User: How does this 86-residue minibinder sit on its target, a peptidase from Vibrionaceae?

Target sequence: MKIILLAVALSLTGCAQIQNYKTVDVALNTPLSTSIGGSFFSIAKTKDLPNAFGKADIYGGKVNLGHSELRYQGLTKDNQLILRYTDVTIHSDENVFTRYGNSSSTISSGYNGNIMVTHANKRDANISQLPPNTIEFLFPLNKKVLPISGYIVTIIEATPYDVKYTISQ

Starting binder: SNITIYYEFEYLEKKDGRYISNLYVKRKIPIPFDEFLYYLKRAVKKFGILKINSIKYVEPDEDFGMIWRVTVESKKKLNGKYEEVN

Predicted starting complex, target first:
Amino acid sequence: MKIILLAVALSLTGCAQIQNYKTVDVALNTPLSTSIGGSFFSIAKTKDLPNAFGKADIYGGKVNLGHSELRYQGLTKDNQLILRYTDVTIHSDENVFTRYGNSSSTISSGYNGNIMVTHANKRDANISQLPPNTIEFLFPLNKKVLPISGYIVTIIEATPYDVKYTISQ
Amino acid sequence: SNITIYYEFEYLEKKDGRYISNLYVKRKIPIPFDEFLYYLKRAVKKFGILKINSIKYVEPDEDFGMIWRVTVESKKKLNGKYEEVN
């Protein structure tokens, strides 16, 4: 037990573990607005770029894992917000070798003066995006508070054409 | 901790060779929309739902937090109450 805890502590001082991150594209706790068809927010999902040991890249490289988005589509006569949620997932095996590796060519002289060219290509990452999952739903304006994606959307006011809101955690 | 998800089907009608029902997804604590989508995806597979016509938040009662109503189409009649522990 104590030896295992010490080894984990030493790992944290030498190389960081791979972490996942979410980054929202709007200011938090600030009045915001958007028009019909516009976005409330988008949340980028990333993880640390793995090094040779499966630890975080020391230069802070990140791998894109997709994003989530909430859009305003309008307001019904019954004061229901028409909302569209889109979720995009990206699978990637990218690492420091596929990101920072170089392709190179070496020109050398062969026996009897022939020219020899050797190429070394870096390995490309396998990156695939799953089909986007887009869902429209109705949410009552009088409820005002929608928890979504680890954030809280608070509606200040809405019309059939625009909405004012805040995003908090 | 154990979280119980409740699926309640309210049969509505048969139309054009398909059964139309309301599915109520319920939990005692409120369900954020992204968690609701996870439960809905599981329900679609489990109950053989062919199409989702609409999704609406509905007023919760004293026993449940946030309640999501989904109008669905299926090849077999869906009715009754089901539970799932996560």

Reply: All structures and binding outcomes here come from computation, not measurement. In the binder's first helix, F33 and L37 rest against a hydrophobic patch formed by target Y85, I135, F137 and I148. Its third strand runs alongside a target strand, with I55 and Y57 making backbone hydrogen bonds to target L138. Binder P32, in a loop, and M66 and W68, in the fourth strand, add further contacts.

User: What happens with F to I at position 33 plus I to K at position 55?

Reply: Binder F33 touches target Y85, F137 and I148 and shares a backbone hydrogen bond with P147, while I55 lies against target I135 and F137. This variant ranks far worse than the start. No reliable bound arrangement emerges. Losing an aromatic ring or putting a charge on the hydrophobic patch could each be responsible.

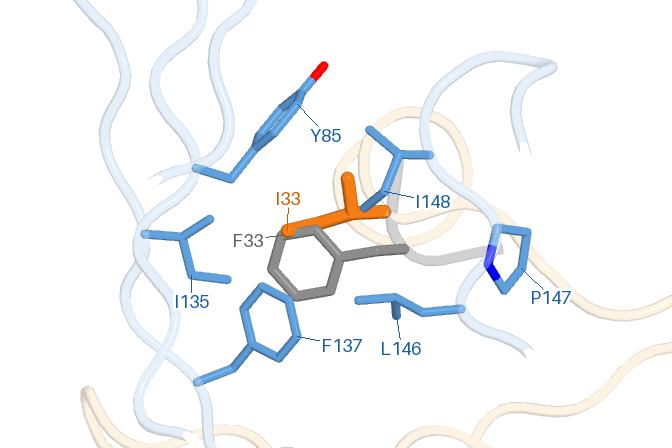
F to I at position 33, with the old side chain gray, the new one orange, and target Y85, F137 and I148 among the blue residues. These views use one predicted model apiece and draw its polar contacts as dashes; some don't hold up in repeat predictions, and the text doesn't count them.

User: And D to T at position 34?

Reply: D34, in the first helix, hydrogen-bonds to the backbone of target S149. Computed binding goes up, making this the current lead. T34 keeps that bond and also nestles against target Y85 and S149, perhaps helped by its methyl group. Elsewhere, binder M66 loses contact with target P147, and binder W68 with target L146.

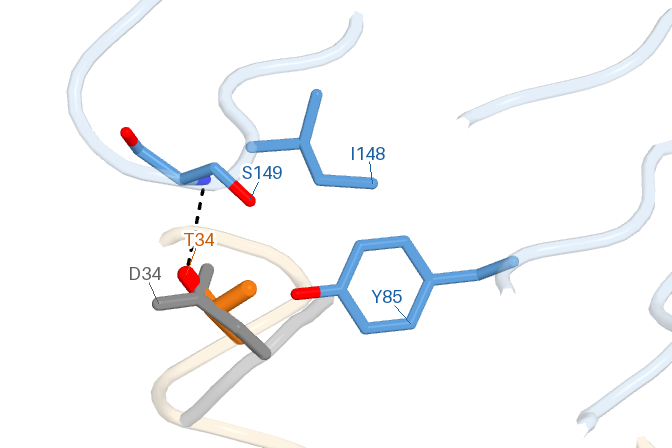
D to T at position 34, beside target Y85, I148 and S149.

User: What about K to E at position 56?

Reply: In the current lead, this third-strand lysine leans on target Q80 and L138. Predicted affinity falls sharply, and the binder has no dependable placement. Repulsion between the glutamate and nearby target D78 is one possible cause.

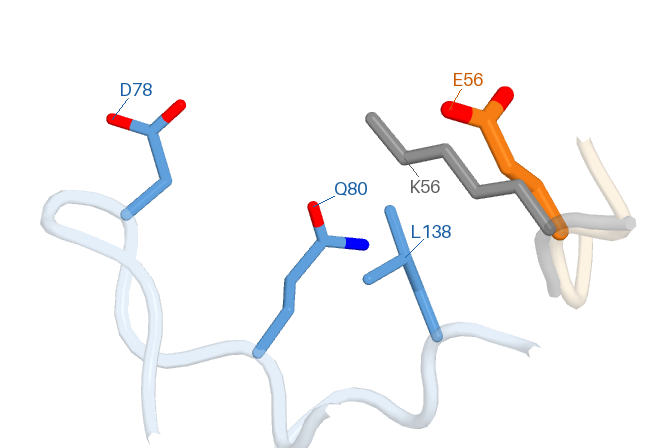
K to E at position 56, near target D78, Q80 and L138.

User: How does P to E at position 30 fare?

Reply: P30 sits in a loop and makes no consistent contact with the target. The variant ranks worse. E30 only grazes target P147, which may be too little to repay the loss of proline's rigidity.

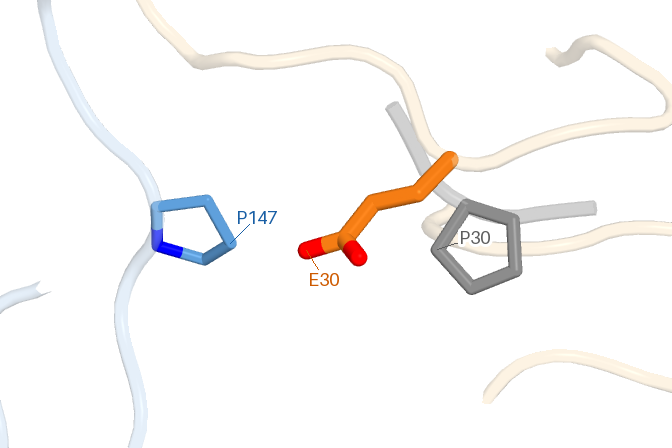
P to E at position 30, with target P147.

User: What does I to R at position 55 do?

Reply: In the current lead, I55 rests on target F137 and pairs its backbone with target L138. The mutation is predicted to be very harmful, leaving no convincing complex. A long, charged side chain probably suits this nonpolar spot poorly.

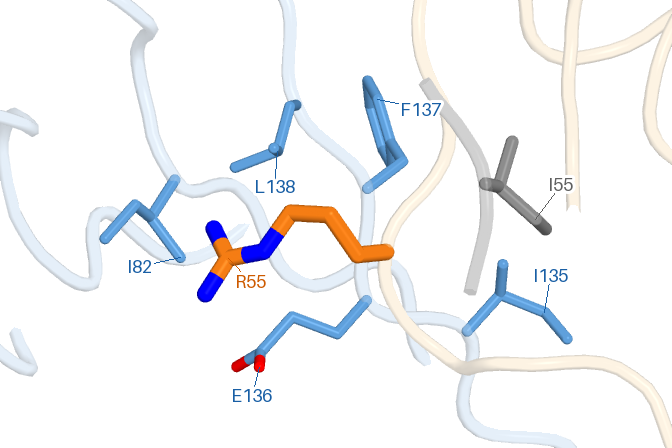
I to R at position 55, overlaid on the earlier design's pose near target I135, F137 and L138.

User: And I to A at position 55?

Reply: This replaces the same isoleucine over target F137. Computed binding drops steeply, again without a settled pose. Alanine carries no charge, so the position seems to need hydrophobic bulk as well.

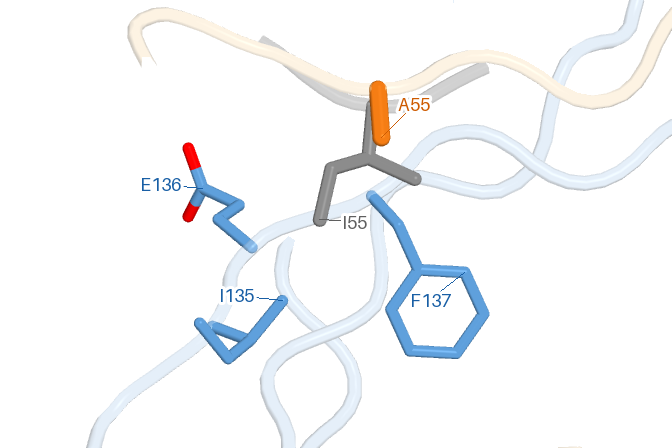
I to A at position 55, overlaid on the earlier design's pose near target I135, E136 and F137.

User: What about P to E at position 30 together with K to Q at position 56?

Reply: P30 has no steady partner, and K56 touches target Q80 and L138. The pair ranks far better and joins T34 in the current lead. E30 now forms a salt bridge with target K143 and contacts P147. Q56 stays against target L138, while binder Y57 loses target F139. Since E30 alone ranks worse, glutamine appears important, either by itself or by letting the glutamate reach its partner.

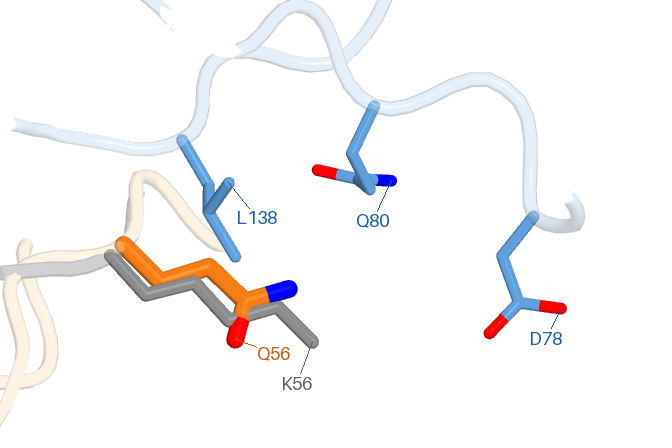
K to Q at position 56, near target D78, Q80 and L138.

User: How about P to V at position 32?

Reply: P32, just before the first helix, lies against target P147. The mutation is expected to hurt badly. V32 still touches that proline, and binder Y57 regains target F139, so the contacts do not explain the drop.

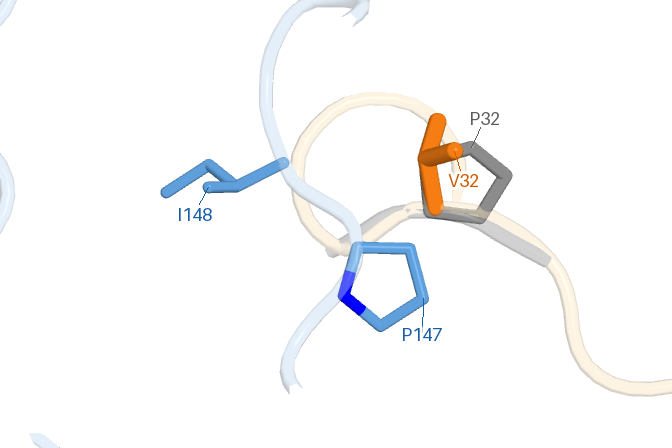
P to V at position 32, beside target P147 and I148.

User: What comes of P to A at position 32 with T to D at position 34?

Reply: P32 meets target P147, while T34 touches target Y85 and S149 and bonds to the latter's backbone. Predicted affinity is essentially unchanged, and the current lead stays. A32 preserves its contact, and D34 keeps only the hydrogen bond. Proline seems dispensable here, though the two mutations could be offsetting each other.

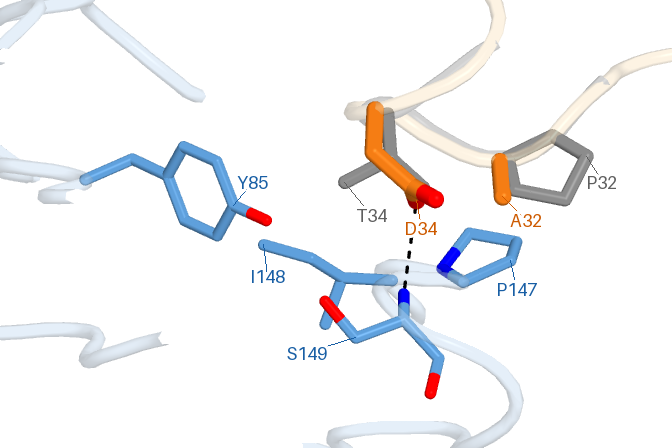
P to A at position 32 and T to D at position 34, with target Y85, P147 and S149.

User: And T to F at position 34 with I to H at position 55?

Reply: T34 sits against target Y85 and S149, and I55 against target F137. This variant ranks far worse and cannot be placed with confidence. A more polar histidine would fit the pattern of other losses at position 55, but the bulky phenylalanine may contribute.

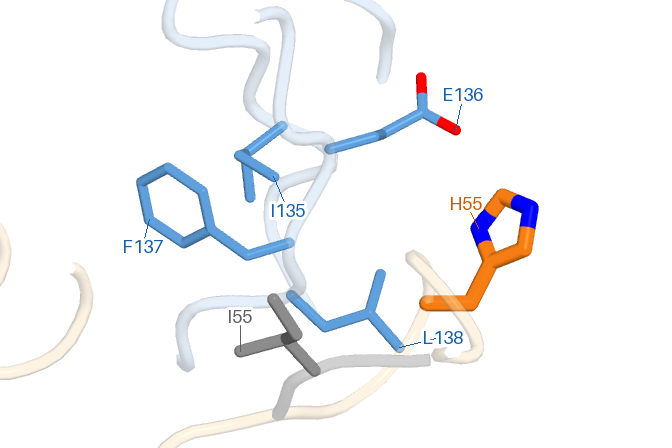
I to H at position 55, overlaid on the earlier design's pose near target I135, F137 and L138.

User: What does Q to R at position 56 do?

Reply: Q56 rests on target L138. Computed binding goes down a long way. R56 keeps that contact and binder Y57 picks up target F139, so the contacts offer no clear cause. Taken with lysine and glutamate, arginine suggests that charge of either sign is unwelcome here.

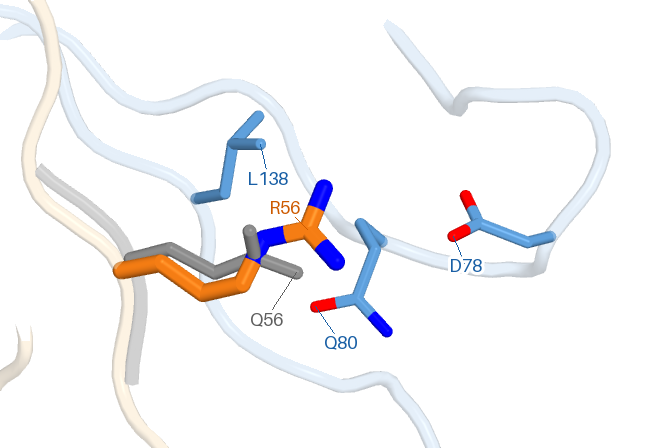
Q to R at position 56, near target D78, Q80 and L138.

User: What about Q to N at position 56 plus Y to V at position 57?

Reply: Q56 touches target L138, while Y57 bonds to that residue's backbone and lies against target P140 and K143. Together the mutations are predicted to be very harmful. Both L138 interactions survive, and V57 touches target F139 and P140 but not K143. Binder E59 gains a hydrogen bond to target N142, and T34 loses target Y85. The shorter side chains may cover this surface less well, though their effects cannot be separated.

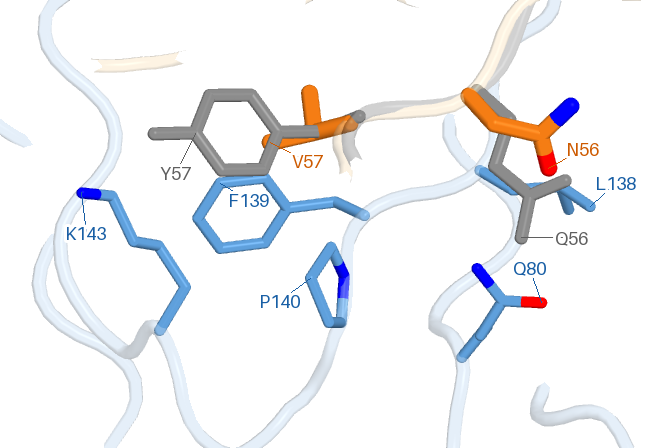
Q to N at position 56 and Y to V at position 57, with target L138, P140 and K143.

User: How does T to D at position 34 fare with Y to W at position 57?

Reply: T34 contacts target Y85 and S149, and Y57 contacts target L138, P140 and K143. Predicted affinity rises, and both mutations enter the current lead. D34 touches target Y85 and bonds to the S149 backbone, while W57 keeps the tyrosine's partners. The larger ring may cover the proline and lysine better. That is plausible, as aspartate ranks below threonine in the starting background, but tryptophan is not tested alone.

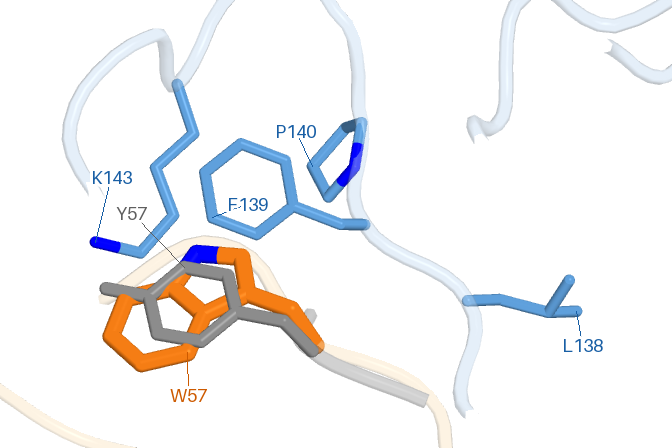
Y to W at position 57, beside target L138, P140 and K143.

User: And E to K at position 30 with Q to F at position 56?

Reply: E30 pairs with target K143 and touches P147, and Q56 meets target L138. The variant ranks far worse, with no trustworthy pose. Lysine probably turns an attraction into a repulsion, and phenylalanine may also fit poorly.

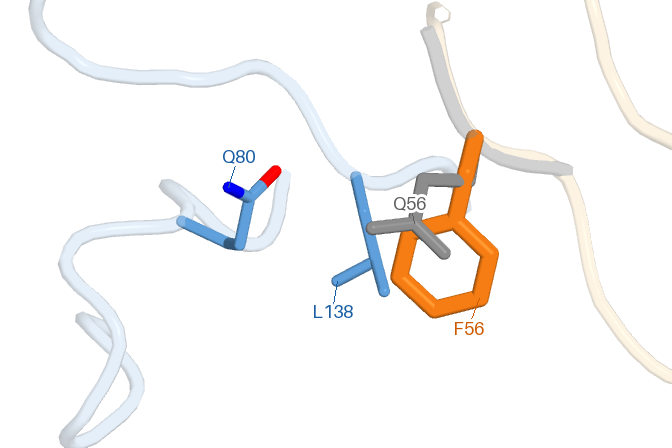
Q to F at position 56, overlaid on the earlier design's pose near target Q80 and L138.

User: What about E to D at position 30 with F to H at position 33?

Reply: E30 holds the salt bridge to target K143, and F33 now sits among target I135, F137 and I148. Predicted affinity falls steeply, and no clear binding mode remains. Aspartate may be too short for the bridge, or histidine too polar for the patch, or both.

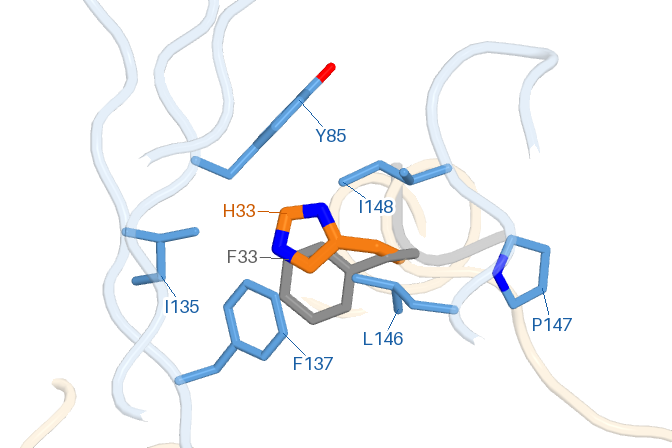
F to H at position 33, overlaid on the earlier design's pose near target I135, F137 and I148.

User: What happens with W to Y at both positions 57 and 68?

Reply: W57 covers target P140 and K143 and bonds to the L138 backbone, while W68 touches target F137. The pair is expected to hurt greatly. Y57 keeps the side-chain contacts but loses the backbone bond, and Y68 has no lasting contact with the target. Smaller rings likely loosen the interface, though each one's share is unknown.

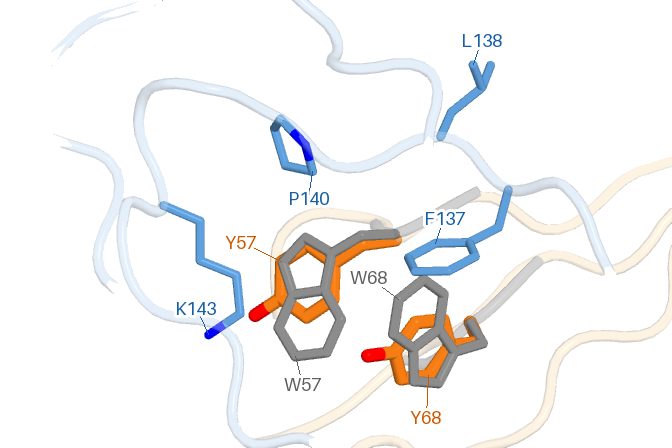
W to Y at positions 57 and 68, with target F137, L138, P140 and K143.

User: Which design ranks best overall?

Reply: It is the one with P to E at position 30, K to Q at position 56 and Y to W at position 57, with position 34 back at its original aspartate. It ranks far better than the start, and its interface is predicted with confidence.

Final binder: SNITIYYEFEYLEKKDGRYISNLYVKRKIEIPFDEFLYYLKRAVKKFGILKINSIQWVEPDEDFGMIWRVTVESKKKLNGKYEEVN

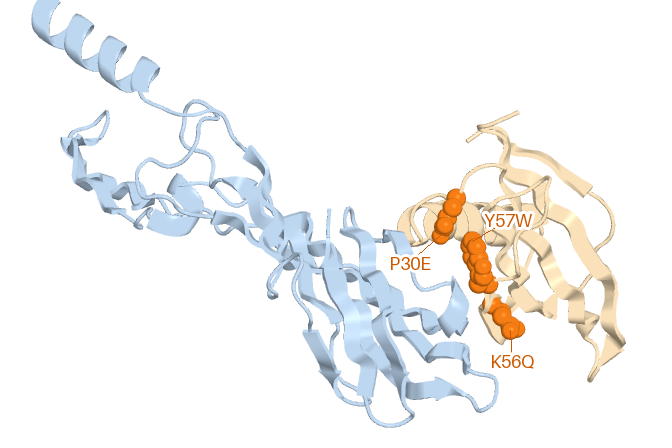
The whole final complex, with the target pale blue, the binder pale orange and side chains that differ from the start as orange spheres.

User: What does this target want from a binder?

Reply: The predictions favor large hydrophobic side chains, binder F33, L37, I55 and W68, over the patch made by target Y85, I135, F137 and I148. Backbone hydrogen bonds align the partners, linking binder positions 55 and 57 to target L138, and position 33 to target P147.

Around that center, they favor a large aromatic at position 57 against target P140 and K143, neutral glutamine at 56 and, alongside that glutamine, glutamate at 30 to pair with target K143. Position 34 suits a small side chain, threonine or aspartate, that can bond to the backbone of target S149.

They argue against shrinking or charging position 55, placing a charge at 56 or using valine at 32. Replacing F33 or W68 also looks risky, although that evidence comes only from paired mutations.